Mutating a minibinder against a DUF2911 domain protein

The starting design is a 78-residue, four-helix minibinder set against a DUF2911 domain-containing protein from Bacteroidota. Every structure and outcome here is a computed prediction, untested by experiment.

Target: MYKFLFTLLTISLFSIGSLSAQENRAPSPSAKLVQKVGLTDVTIEYSRPGVKGRTIFAADGLVPFGKKWRTGANSATKITFSDAVTIGGTELAAGSYAILTTPGAKSWDVHFFPYESTRWTPYSSAEPTLTIQAMPKMLPNTVESFLITVDNLKDYSADIIMRWEKTVVSFPITVK

Starting binder: SRKEDDKLYNKLLKLVQKFFAGRRVSPEERKEILRKILKELETERGRELFKEVVDGSVETPEQLEELFEALEEVYREQ

Computed backbone of the complex, before any changes:
Amino acid sequence: MYKFLFTLLTISLFSIGSLSAQENRAPSPSAKLVQKVGLTDVTIEYSRPGVKGRTIFAADGLVPFGKKWRTGANSATKITFSDAVTIGGTELAAGSYAILTTPGAKSWDVHFFPYESTRWTPYSSAEPTLTIQAMPKMLPNTVESFLITVDNLKDYSADIIMRWEKTVVSFPITVK
Amino acid sequence: SRKEDDKLYNKLLKLVQKFFAGRRVSPEERKEILRKILKELETERGRELFKEVVDGSVETPEQLEELFEALEEVYREQ
């Protein structure tokens, strides 16, 4: 017990970055969005970690390049489609999926798994049902809280857009 | 089982979240939150899942220090 608590404290001290604002809310607050795309409801449930003066996407950052990331905080990021959708030329059936990503300097992998656990770690060693690539772009200003939006709405398509720190990645979805 | 791990993870996550919103709870309620966390840390699996919760939830060194100092205080009172 005590050694475990001490070990956790030691790890945190070695990872100290710039102090964040003194907030008394729960860390990495949850978010849920629902967006109609055509006749399909797209629901995204996730938690929003803050940058909090840390280096995030870098070879030796909080989210290292080449390593799978839970794409949020707390529980696994969950996307639910009320009807089938097409992503990267592949159809995903209606239902819920966990999203993990593998950030890279020039390309990100976006992995979709049938949703089976609230924890992200089972997915990190599983084979995804779909992996697509998305090219990261640099943002002019830091996005402090990880943000997922569904935007660029057209009659039967939209973009899933993820922003954090100075990085944005996006990929389109098409509905029937 | 995966269902048992999910339940324990979700329990620990909720307790940690309540702790950090703690100025809205009585000192007695705060101690009870910490006792419930300590109970789950008695098992290896509880410790593993608690680490997963903390790694994914705690954003600053000050938050981590606050949580562990509070856990140590309650542990030593027992």

The binder's first and third helices lie against target loops bearing Asn74 and Ser117 to Arg119. The loop after its third helix reaches target Pro27, Ser28 and Lys52, while its fourth helix follows the target's hydrophobic N-terminal stretch. Each design mutates the template, meaning the best binder so far.

1. True or false: p.Glu66Arg, in helix 4, weakens the binder. False, it is predicted to bind more strongly. Binder Glu66 has no lasting contact, and arginine only grazes target Gln22. Reversing the charge may suit the nearby target Glu23, though so light a touch explains little. This design becomes the template.

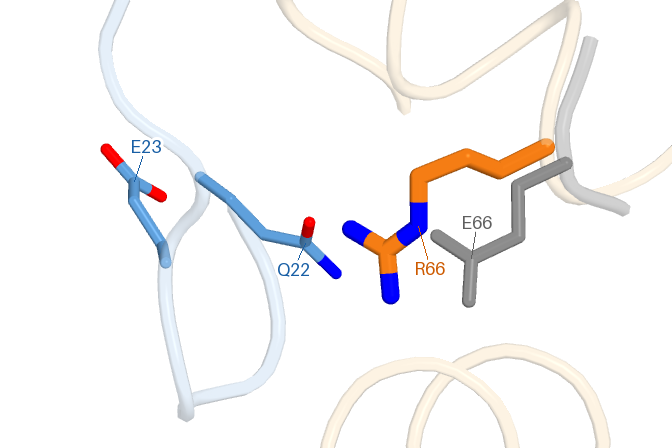
The p.Glu66Arg site with target Gln22 and Glu23, showing the old side chain in gray, the new in orange and target residues in blue. In every panel, a dashed line is a polar contact in that particular model; the discussion ignores those that don't recur across predictions.

2. Would p.Gly56Ala in helix 3, with p.Glu69Lys in helix 4, disrupt binding? No, modelled binding improves. Alanine keeps glycine's backbone hydrogen bond to target Asn74 and adds packing against that residue and target Arg70. Binder Asp55 gains a salt bridge to Arg70, while binder Ser57 loses its hydrogen bond to Asn74. Lys69 merely brushes target Leu9. A methyl group filling a small space is a plausible explanation, but neither mutation is tested alone. Both join the template.

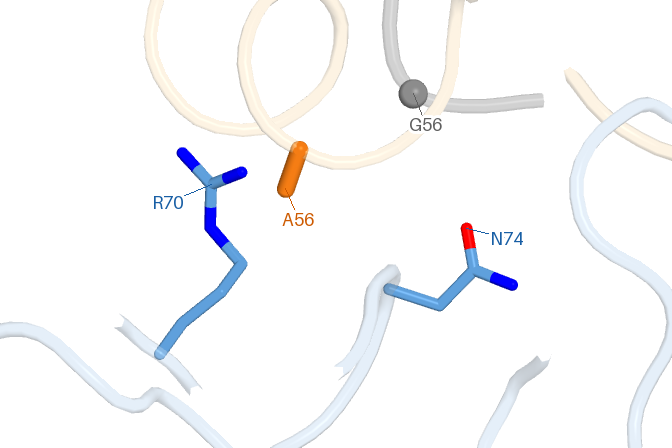
The p.Gly56Ala site with target Arg70 and Asn74.

3. Is binding preserved, improved or reduced by p.Glu52Gln in helix 3, with p.Gln63Ile and p.Glu73Pro in helix 4? Greatly reduced, the prediction says, with no reliable placement of the binder. In the template, Glu52 forms a salt bridge with target Arg119 and a hydrogen bond with target Thr121, and Gln63 rests on target Pro27. Glutamine removes the bridging charge, while proline could distort helix 4 even from a position with no contact. The template stays.

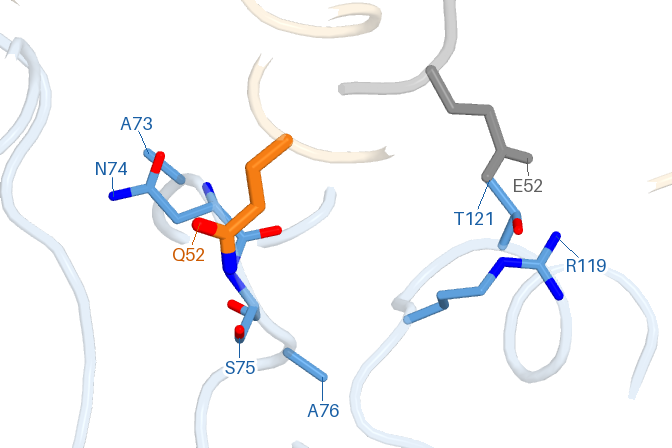
The p.Glu52Gln site, laid onto the template's pose, with target Asn74, Arg119 and Thr121.

4. Can we make p.Arg45Tyr and p.Glu52Ile, both in helix 3, without worrying about binding? No, it is expected to drop sharply. Tyrosine removes a positive charge near target Arg119 but makes no lasting contact. Isoleucine packs against target Trp120 and Thr121, giving up glutamate's salt bridge and hydrogen bond. Binder Leu49 also leaves Arg119, and although binder Asp6 now pairs with that arginine, the exchange appears a poor one. Neither mutation is kept.

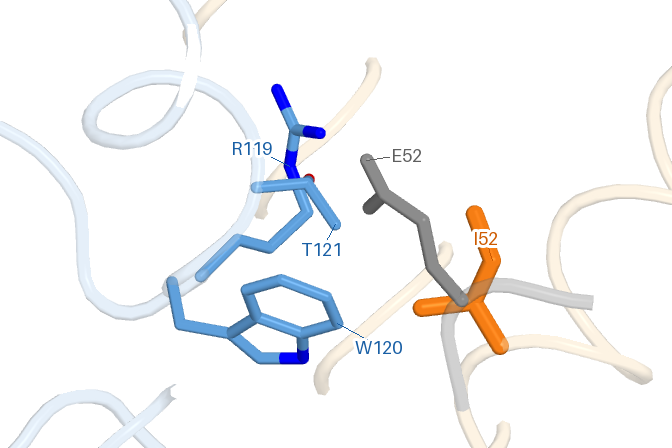
The p.Glu52Ile site with target Arg119, Trp120 and Thr121.

5. Does the design carrying p.Asn10Tyr, p.Glu52Tyr and p.Ala56Thr lose affinity? Yes, the predicted loss is large, and no dependable complex emerges. Helix 1's Asn10 hydrogen-bonds to target Thr118 in the template, so this design alters that contact along with those at target Arg119 and Asn74. Added bulk and lost charge could both contribute. The template is unchanged.

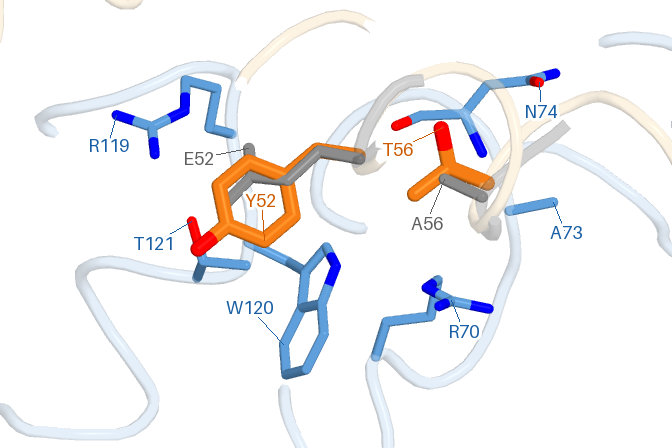
The p.Glu52Tyr and p.Ala56Thr sites, laid onto the template's pose, with target Arg70, Asn74, Arg119 and Thr121.

6. Would p.Ala56Ile with p.Lys69Tyr hurt how the binder sticks? Yes, it is predicted to hurt badly. Isoleucine packs against target Leu62 and Arg70 but loses the backbone hydrogen bond to target Asn74, which bonds to binder Ser57 again. Tyr69 finds no steady partner. A branched side chain at 56 may hold the backbones apart, though the paired mutation leaves the cause open. Both are dropped.

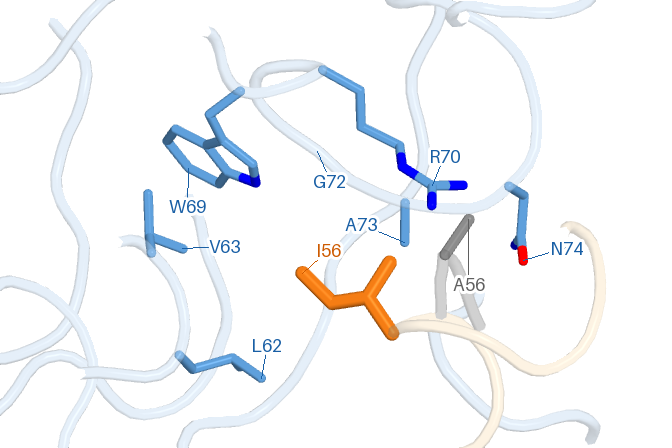
The p.Ala56Ile site with target Leu62, Arg70 and Asn74.

7. True or false: p.Tyr9Trp in helix 1, with p.Ala56Glu, weakens the binder. True, predicted binding is much weaker. Tryptophan packs against target Asn74, Ser75 and Arg119 but loses tyrosine's hydrogen bond to the Asn74 backbone. Glu56 forms a salt bridge with target Arg70 and a hydrogen bond with target Trp120, yet its backbone bond to Asn74 goes, as does binder Asp55's salt bridge. The new contacts seem not to repay those they displace, and the template stands.

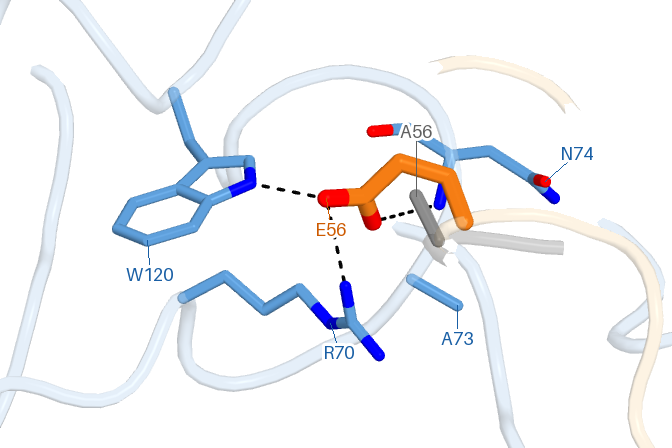
The p.Ala56Glu site with target Arg70, Asn74 and Trp120.

8. Would p.Tyr9Gln with p.Glu52Met disrupt binding? Yes, severely in the prediction, which cannot place the binder with confidence. Both original side chains meet target Arg119, one with an aromatic ring and the other with a negative charge. The replacements offer neither, which may leave that arginine poorly held. We keep the template.

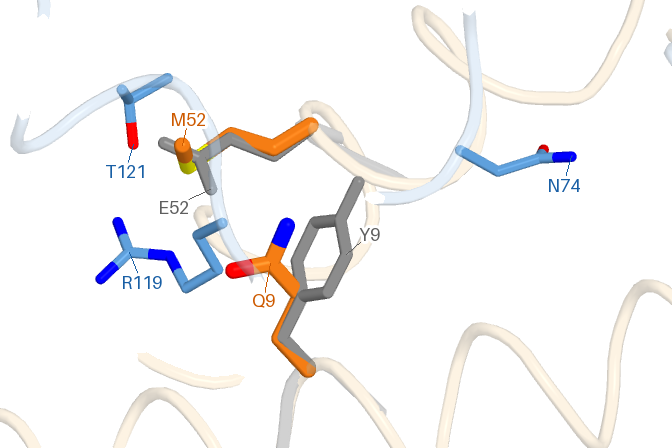
The p.Glu52Met and p.Tyr9Gln sites, laid onto the template's pose, with target Asn74, Arg119 and Thr121.

9. Is binding preserved, improved or reduced by p.Tyr9His alone? Reduced, by the computed result. Histidine still lies against target Arg119 but makes no hydrogen bond to the target's Asn74 backbone. Binder Ser57 and Glu59 pick up polar contacts, apparently without compensating. This suggests that tyrosine's reach and hydroxyl matter as well as its ring, and Tyr9 stays.

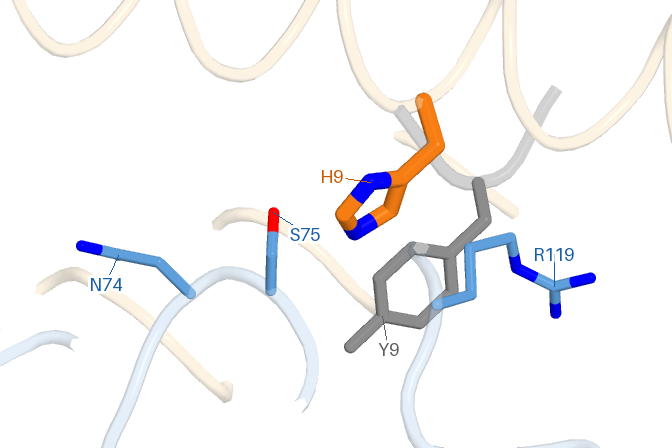
The p.Tyr9His site with target Asn74, Ser75 and Arg119.

10. Can we safely combine p.Leu13Phe, p.Arg23Gln and p.Glu52Gly? No, modelled binding falls steeply, leaving no trustworthy pose. In the template, helix 1's Leu13 rests on target Asn74, and Arg23, in the following loop, skims target Gln22 and Glu23. Phenylalanine might crowd Asn74, while glycine removes the partner of target Arg119 and can loosen a helix. The blame cannot be divided, and none is kept.

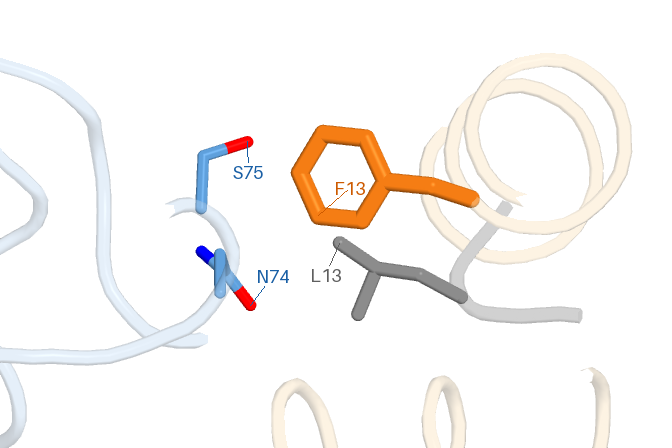
The p.Leu13Phe site with target Asn74 and Ser75.

11. Does the p.Gln17Asn design, altered in helix 1, lose affinity? Yes, predicted affinity falls. Both amides pack against target Ala26, and binder Ser57 even regains its hydrogen bond to target Asn74, so the contacts do not explain the loss. Asparagine's poorer fit to helices is one possibility. Gln17 remains.

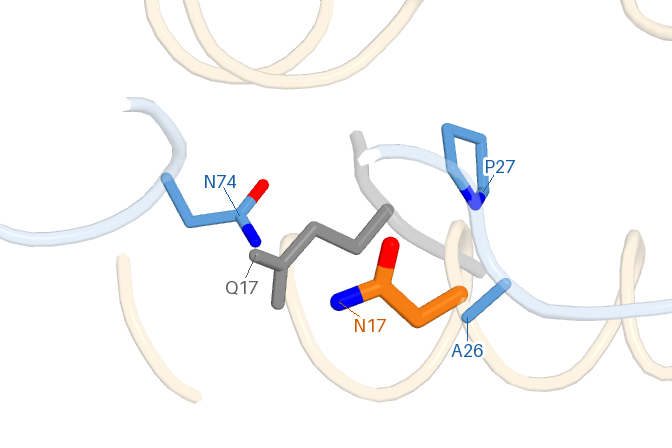
The p.Gln17Asn site with target Ala26, Pro27 and Asn74.

12. Would p.Asp55Glu, in helix 3, hurt binding? Yes, it is expected to. The charge is the same, but the salt bridge to target Arg70 gives way to a backbone hydrogen bond. Binder Glu59 also trades its hydrogen bond to target Ser28 for a salt bridge with target Arg25. The shorter acid probably positions its charge better, and the template retains it.

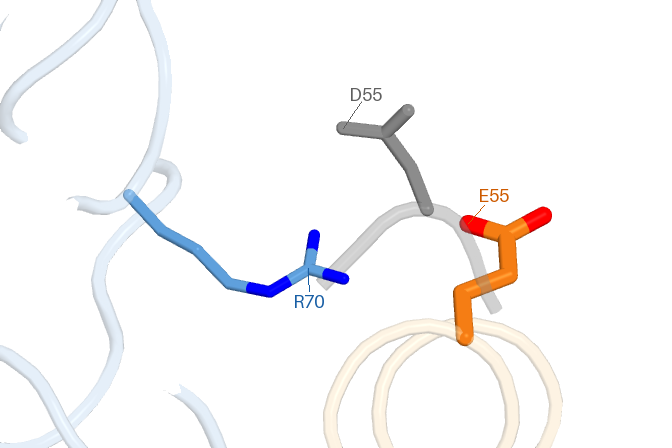
The p.Asp55Glu site with target Arg70.

13. True or false: p.Asn10Gln, with p.Lys39Glu and p.Glu42Lys in helix 2, weakens the binder. False, predicted binding strengthens. Gln10 keeps the hydrogen bond to target Thr118, packs against it and adds a hydrogen bond to target Ser75. Positions 39 and 42 make no lasting target contact before or after. The longer amide may bridge the target loops better, although the charge swaps could act indirectly. All three enter the template.

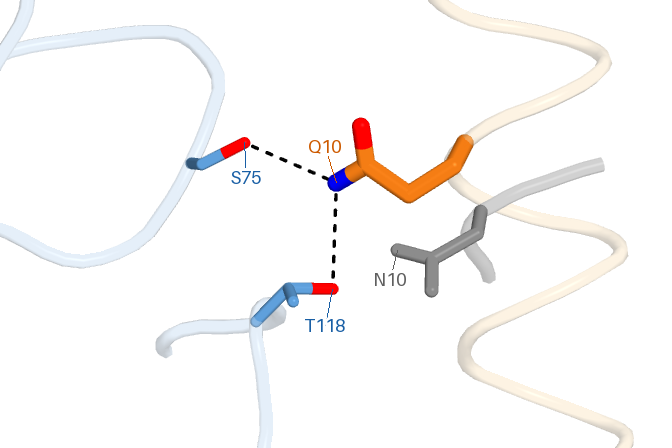
The p.Asn10Gln site with target Ser75 and Thr118.

14. Would p.Ser57Gly, at the end of helix 3, disrupt binding? Yes, the predicted loss is large. Serine only brushes target Pro27, Ser28 and Asn74, yet with glycine those contacts vanish and the binder shifts. Binder Asp55 loses its hold on target Arg70, and binder Glu59 its hydrogen bond to Ser28. Glycine's flexibility may unsettle the segment that presents both acids. Ser57 stays.

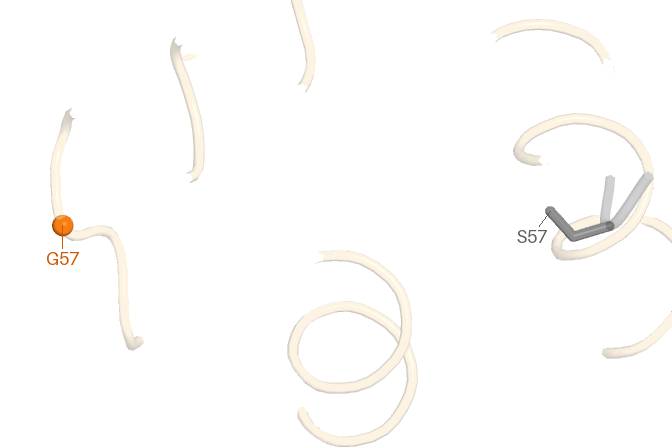
The p.Ser57Gly site, with the old binder laid onto the new pose and no target residue near enough to draw.

15. Is binding preserved, improved or reduced by p.Leu41Tyr in helix 2, p.Arg47Phe in helix 3 and p.Thr60Tyr in the following loop? Reduced, according to the prediction. Tyr41 meets target Tyr2 and Leu5 instead of Phe4, which Phe47 now packs against more fully than arginine did. Tyr60, like threonine, rests on target Lys52. These contacts offer no clear reason for the decline. The template stands.

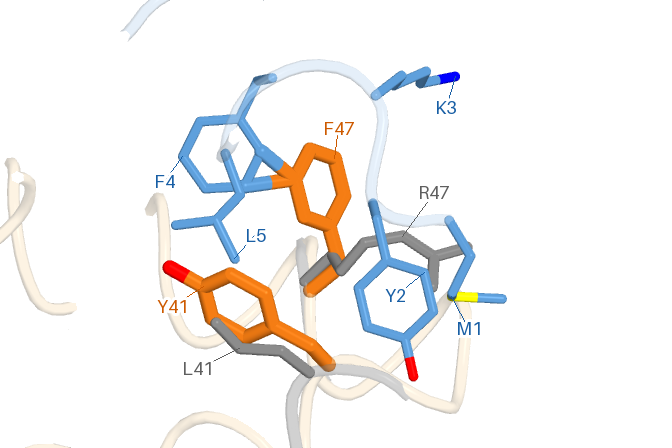
The p.Leu41Tyr and p.Arg47Phe sites with target Tyr2, Phe4 and Leu5.

The best binder is design 13, carrying p.Asn10Gln, p.Lys39Glu, p.Glu42Lys, p.Gly56Ala, p.Glu66Arg and p.Glu69Lys. It is predicted to bind far better than the start, with a confidently modelled interface in which Arg66 forms a salt bridge with target Glu23.

Final binder: SRKEDDKLYQKLLKLVQKFFAGRRVSPEERKEILRKILEELKTERGRELFKEVVDASVETPEQLERLFKALEEVYREQ

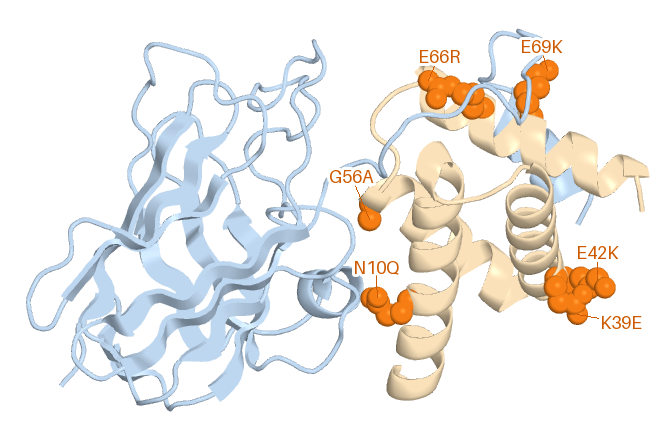
The final complex, with the target pale blue, the binder pale orange and side chains that differ from the start as orange spheres.

What does this target want? The predictions favor acids at binder positions 52 and 55, facing target Arg119 and Arg70: glutamate at 52 and the shorter aspartate at 55. Around target Asn74 they favor tyrosine at 9, a small alanine at 56 and serine beside it at 57. Glutamine suits 10 and 17, and arginine suits 66. Asp5, Asp6 and Glu59 of the binder supply further polar contacts but are never varied.

The predictions argue against neutralizing 52, enlarging 56, replacing Tyr9 or putting glycine at 57, although the evidence at 52 and 56 comes entirely from combined mutations. Extra aromatic bulk brings no predicted gain in any design that tries it. The favored binder keeps its charges and hydrogen bonds precisely placed against the target's loops.